# Fitting an antibody to a DUF7674 protein

The site on this DUF7674 domain-containing protein from Sphingobacterium mixes aromatic and aliphatic side chains with acidic ones, across helices and loops. A binder must cover the greasy surfaces without stranding nearby charges. All structures and changes in binding described here are predicted, not measured.

Target: MKPLEEIDVFIFDTLTGILFDKVPEYKKIVEMGEDSFFSDRSTYLFMNEFATYLGGQIVADRTSPFVESSFDYINYIGQSHNCEIINIVHVGILEILYTEEGVDREWVKMNLSEKLQPYFKAWSNYYR

Starting antibody Fv: VH: QVQLQQSGPDVVRPGVSVKISCKGSGYDVDRLIIHWVKQSHAKSLEWIGVIKIKNGKTKYNQKFKGKAAITVDKSSSTAYLELARLTSEDSAIYYCASNHDYDTLDYWGQGTSVTVSS VL: DIVLTQSPATLSVTPGDSVSLSCRASQTIRRVLHWYQQKSHESPRLLIKYAFIRGSGIPSRFSGSGSGTDFTLSINSVETEDFGMYFCQQGYRGPLTFGAGTKLELK

Computed backbone of the complex, before any changes:
Amino acid sequence: MKPLEEIDVFIFDTLTGILFDKVPEYKKIVEMGEDSFFSDRSTYLFMNEFATYLGGQIVADRTSPFVESSFDYINYIGQSHNCEIINIVHVGILEILYTEEGVDREWVKMNLSEKLQPYFKAWSNYYR
Amino acid sequence: QVQLQQSGPDVVRPGVSVKISCKGSGYDVDRLIIHWVKQSHAKSLEWIGVIKIKNGKTKYNQKFKGKAAITVDKSSSTAYLELARLTSEDSAIYYCASNHDYDTLDYWGQGTSVTVSS
Amino acid sequence: DIVLTQSPATLSVTPGDSVSLSCRASQTIRRVLHWYQQKSHESPRLLIKYAFIRGSGIPSRFSGSGSGTDFTLSINSVETEDFGMYFCQQGYRGPLTFGAGTKLELK
């Protein structure tokens, strides 16, 4: 598997592989759900679905192992120097968390890496 | 970078078939996802379908089932669009386009004109 | 199928004008809306993906906005090279669909 900063073409496979390794509970959810959905979706749509599910889990129990592992994942891929991966995090994940009903924005920000915090805060220019 | 080279224009009679090629080159071509798009003389763009070079999996616009067949030759990184039982309504420019995901069309071939002439 | 309605059909402008092109979806497509430019006798070129992310090499005078059903492509200070057709395309749900296009032409 290529390093994050060298990925040009395999973004979907790489990011989903890392997600399933770091957050195996989400792999089970995808496998129990609409598997054809997974194969027919863009990376952005896949990450929108993940972030929506994560938002619900934050509301339900933000101290859960699932939530912890999900933020480990987000912060890990957010280390990438690949601008397409950062765009996927910014638009695919962080916008959803910023806008998800019941999700405490300040709590989300405090659990993001220093690199990702500005990307999350930038959504304040679009949403109240 | 990815480049897509399409076969040249065709002028054919009604009722025959035509097969258009789209050869991919560039970085890691065996992971390309190739879309086919029709542009009619009304300038409208219609998505025909898609093929993943790695495993040959396809998905079609229902409008084009029975008209279009998309295949791939993995060894040459070439996708094909075959159009059956041509009529004048099939006269159009046909593009192949590729991306990293199923939904954006980042790289486009130069287009192949198909003219159905009686 | 998701229908994309583009307006206006034609937009006549003088270089230096700033313009906005509209694309409206028949149902929510979140931000999965892409914009393409097609100049005469050329293949389409990706301008904007996911409503606001500029494609590689696209000048900063092009910007996009919107989510859900209403989307806008903005061109700040139109240049003569910008004349041509502009198409929106949704990737939220198969089949992928395009708008009918907006023609940007010299006044």

HC and LC mark the binder's heavy- and light-chain residues, numbered sequentially along each chain; unprefixed residues belong to the target. Each step edits the incumbent, the best design so far.

## Step 1: LC F52W

LC Phe52, in CDR-L2, packs against Val91. Predicted affinity following F52W turns out lower, so the starting design stays. The variant has no reliable pose to inspect, but the larger indole may not fit against this helix.

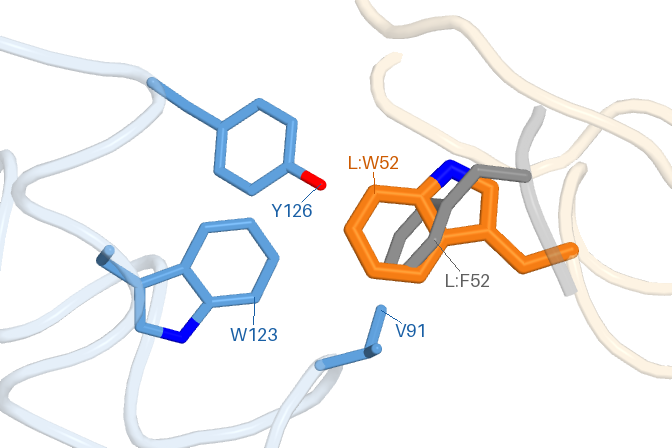
LC F52W near Val91, Trp123 and Tyr126, with the old side chain gray, the new one orange and target residues blue. Only one of the repeated predictions is pictured each time, with dashes for its possible hydrogen bonds; a bond that most other predictions lack is treated as absent in the text.

## Step 2: HC I53T and LC V32F

HC Ile53, in CDR-H2, has no stable contact, while LC Val32, in CDR-L1, touches Leu45. The pair registers a rise in predicted affinity and becomes the incumbent.

HC Thr53 remains out of contact, but LC Phe32 spans Tyr44, Leu45 and Asn48. The ring plausibly covers surface that valine cannot reach, although this step does not separate the edits.

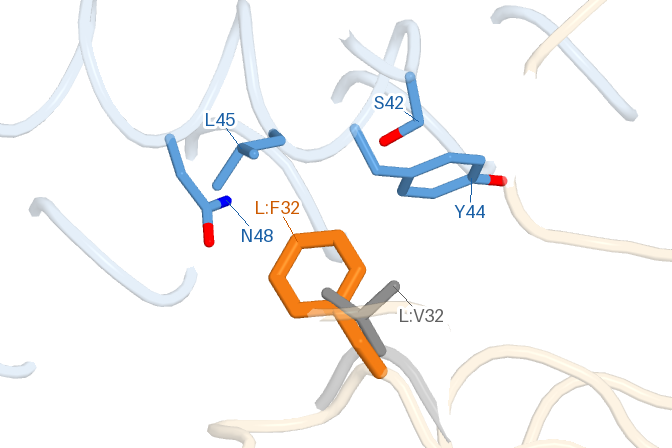
LC V32F beside Ser42, Tyr44, Leu45 and Asn48.

## Step 3: HC I33F

HC Ile33, in CDR-H1, makes no lasting contact with the target. With I33F present, the binder's hold is expected to tighten, and the edit is kept. The phenylalanine makes no lasting contact here either, so the contacts leave the gain unexplained.

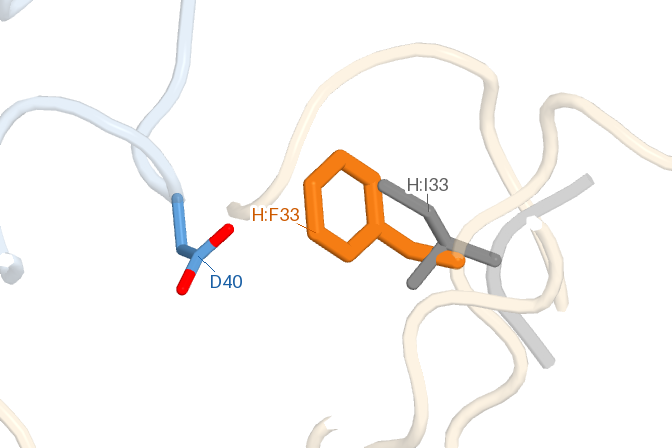
HC I33F near Asp40.

## Step 4: HC K59W

HC Lys59, in CDR-H2, does not steadily engage the target. Compared with the incumbent, K59W ranks about equally for predicted binding and is not adopted. The tryptophan packs on Phe37, but HC Tyr102 loses Asp40, so one contact may simply offset the other.

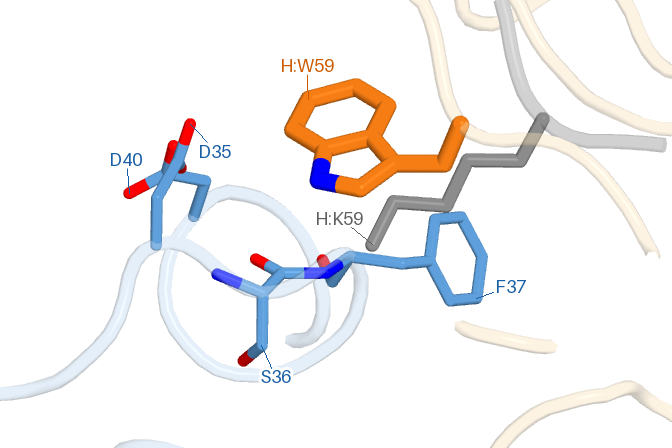
HC K59W near Asp35, Ser36, Phe37 and Asp40.

## Step 5: HC K54E

HC Lys54, in CDR-H2, only grazes Asp13. Reversing its charge with K54E strengthens modelled binding, giving a new incumbent.

HC Glu54 has no steady partner at this stage, but contacts around it change. HC Phe33 gains Arg41, and HC Val50 and HC Lys59 gain Phe37. HC Asp101 loses its packing on Ser42 and its hydrogen bond to the Thr43 backbone, and HC Tyr102 leaves Asp40. An acid may suit the neighborhood of Arg41 better than a lysine does.

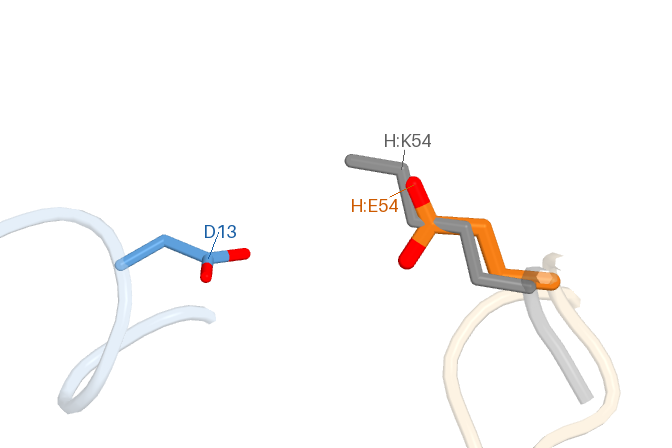
HC K54E near Asp13.

## Step 6: LC R31Y and LC F32W

In CDR-L1, LC Arg31 packs on Glu95 and Trp123 and forms a salt bridge with Glu95. LC Phe32 covers Tyr44, Leu45 and Asn48. The model estimates that these edits greatly diminish binding, and both are dropped.

No dependable pose emerges. Tyrosine cannot supply the positive charge, and tryptophan may crowd the helix; either could be responsible.

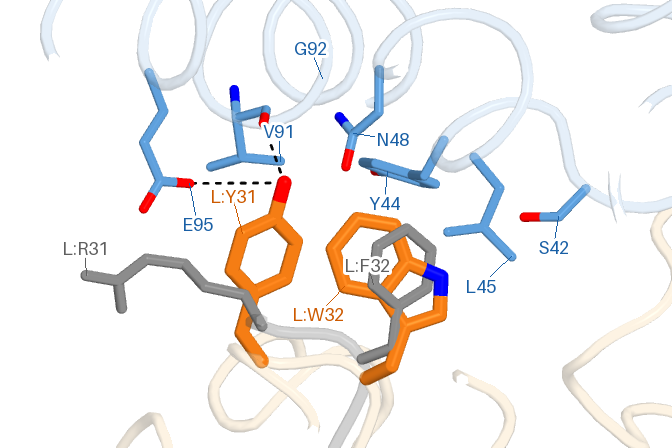
LC R31Y and LC F32W among Ser42, Tyr44, Leu45, Asn48, Val91, Gly92 and Glu95.

## Step 7: HC F33V and LC F32V

HC Phe33 now rests on Phe37 and Arg41, and LC Phe32 on Tyr44, Leu45 and Asn48. Computed affinity after both become valine is far lower, so the rings stay.

HC Val33 loses steady contact, and LC Val32 reaches only Leu45. Valine seems too short, consistent with steps 2 and 3, though the loss cannot be divided between the positions.

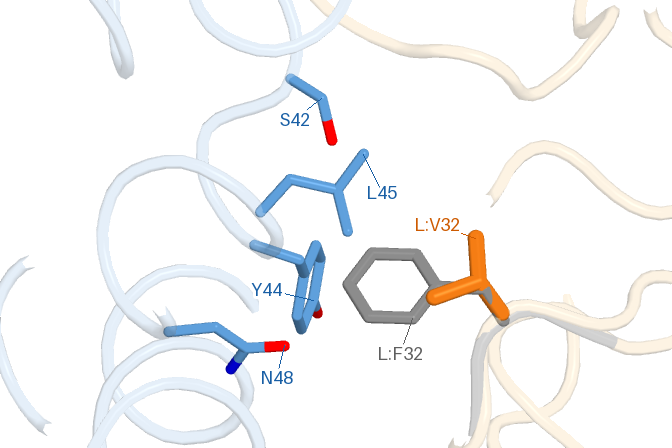
LC F32V beside Ser42, Tyr44, Leu45 and Asn48.

## Step 8: LC Y50S

LC Tyr50, in CDR-L2, packs against Tyr44. Y50S registers a steep fall in predicted affinity and is discarded. The pose becomes uncertain. Serine keeps a hydroxyl but lacks the ring and its reach, suggesting that this tyrosine pairing anchors the interface.

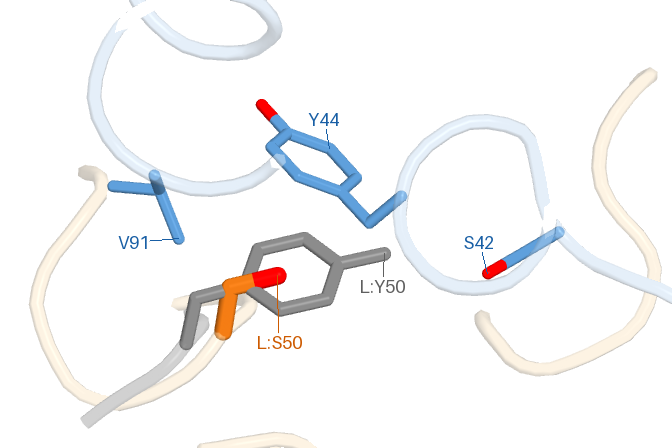
LC Y50S near Ser42, Tyr44 and Val91.

## Step 9: LC K49A and LC Y50F

LC Lys49, a framework residue, forms a salt bridge with Glu84, next to the contact between LC Tyr50 and Tyr44. With both edits present, the binder's hold is expected to loosen sharply, and the incumbent stands.

LC Phe50 still packs on Tyr44, whereas LC Ala49 has no steady contact. The broken salt bridge is the visible suspect, but the missing hydroxyl may also matter.

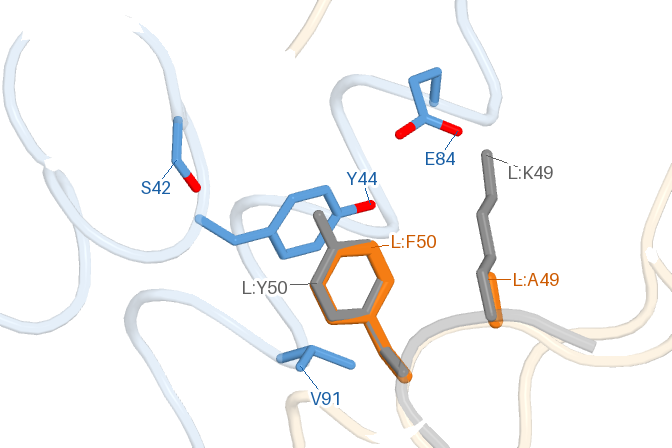
LC Y50F and LC K49A near Ser42, Tyr44, Glu84 and Val91.

## Step 10: HC R31L and LC Y92W

HC Arg31, in CDR-H1, packs on Phe10 and pairs with Asp13. LC Tyr92, in CDR-L3, lies on Leu45. Against the incumbent, this variant ranks lower for predicted binding and is set aside.

Both replacements preserve the packing, but leucine cannot form the salt bridge to Asp13. That probably costs something, although the bulkier tryptophan may contribute too.

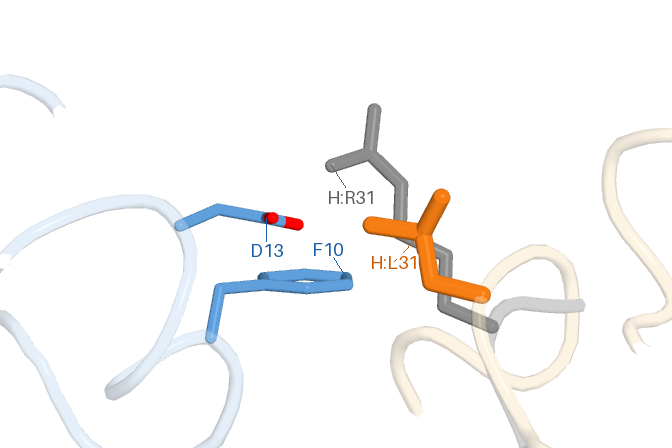
HC R31L beside Phe10 and Asp13.

## Step 11: HC K57G and LC R31T

HC Lys57, in CDR-H2, now pairs with Asp35 and packs on Phe37, while LC Arg31 holds Glu95 and Trp123. Together the edits greatly weaken modelled binding, so neither is kept.

HC Gly57 loses steady contact. LC Thr31 retains Trp123 but offers Glu95 a hydrogen bond in place of the salt bridge. LC Arg30 trades its hydrogen bond to Asn48 for packing on Ile96, LC Phe52 gains His90, and LC Ser67 hydrogen-bonds to Tyr127. These additions apparently cannot make up for the lost charge pairs.

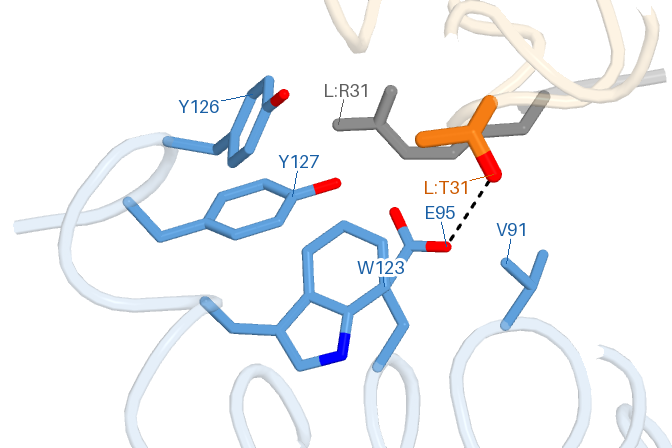
LC R31T near Val91, Glu95, Trp123, Tyr126 and Tyr127.

## Step 12: LC Y50W and LC G94K

LC Tyr50 sits against Tyr44, and LC Gly94, in CDR-L3, just brushes Phe38. The model estimates much diminished binding for the pair, leaving the incumbent in place.

LC Trp50 still meets Tyr44 and LC Lys94 skims Asp40, but the pose shifts. HC Tyr102 regains Asp40, while HC Phe33 loses Arg41, and HC Val50 and HC Lys59 lose Phe37. Added bulk at either site may push the heavy chain out of position.

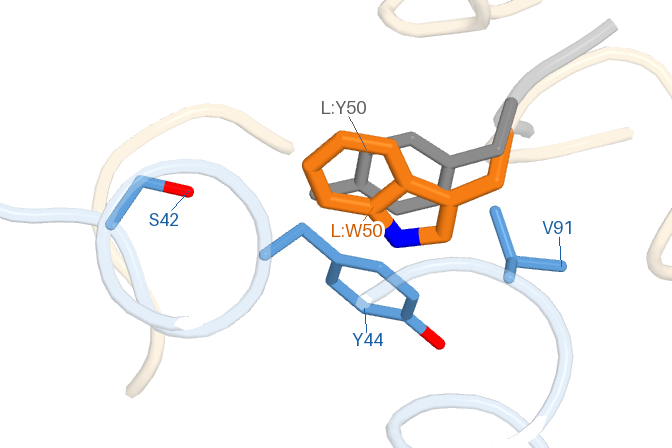
LC Y50W near Ser42, Tyr44 and Val91.

## Step 13: HC D28G and LC F52I

HC Asp28, in CDR-H1, packs on Phe10, and LC Phe52 now touches Val91 and Trp123. Predicted affinity following these edits turns out higher, and both carry forward.

HC Gly28 only grazes Val9. LC Ile52 keeps Val91 and Trp123, and its neighbor LC Ile53 gains Tyr44 and Val91. A smaller side chain may let CDR-L2 settle closer, which agrees with step 1, but removing an acid near an acidic surface could also help.

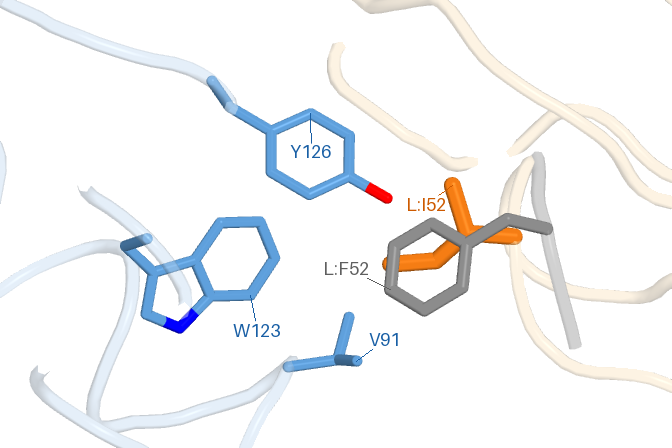
LC F52I beside Val91, Trp123 and Tyr126.

## Step 14: LC Y92F

LC Tyr92 packs on Leu45. Y92F registers essentially no change in predicted affinity, so the tyrosine stays. Phenylalanine makes the same contact, suggesting that the hydroxyl adds little.

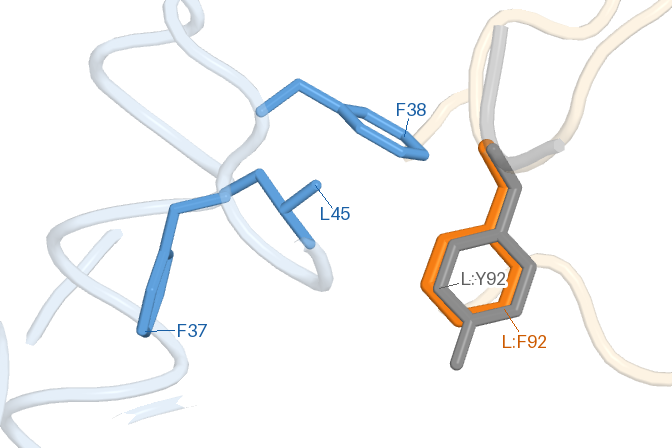
LC Y92F near Phe37, Phe38 and Leu45.

## The final design

The best design comes from step 13 and carries HC D28G, I33F, I53T and K54E with LC V32F and F52I. Its predicted binding is far better than the start's, and its interface is modelled with confidence. Here HC Glu54 forms a salt bridge with Arg41, supporting the reading of step 5.

Final sequence: VH: QVQLQQSGPDVVRPGVSVKISCKGSGYGVDRLFIHWVKQSHAKSLEWIGVIKTENGKTKYNQKFKGKAAITVDKSSSTAYLELARLTSEDSAIYYCASNHDYDTLDYWGQGTSVTVSS VL: DIVLTQSPATLSVTPGDSVSLSCRASQTIRRFLHWYQQKSHESPRLLIKYAIIRGSGIPSRFSGSGSGTDFTLSINSVETEDFGMYFCQQGYRGPLTFGAGTKLELK

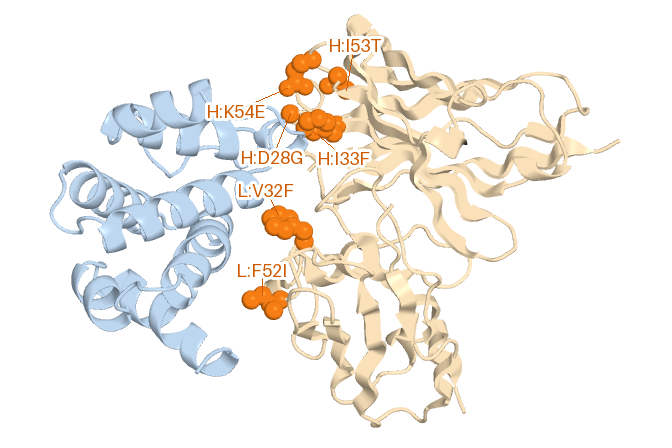
The final complex, with the target pale blue, the binder pale orange and side chains that differ from the start as orange spheres.

## What this target wants

The predictions favor rings against the helix bearing Tyr44 and Leu45: phenylalanine at LC 32, tyrosine at LC 50, and either at LC 92. They also favor isoleucine at LC 52 against Val91 and Trp123, and phenylalanine at HC 33 and glutamate at HC 54 near Arg41.

Around this packing, they favor keeping LC Arg31 for Glu95, LC Lys49 for Glu84 and HC Arg31 for Asp13. These charges were only removed alongside other edits, so their individual worth is uncertain.

The changes to avoid, on these predictions, are neutralizing those charges, shrinking the rings at LC 32, LC 50 or HC 33, and adding bulk for its own sake: no variant introducing tryptophan improves computed binding.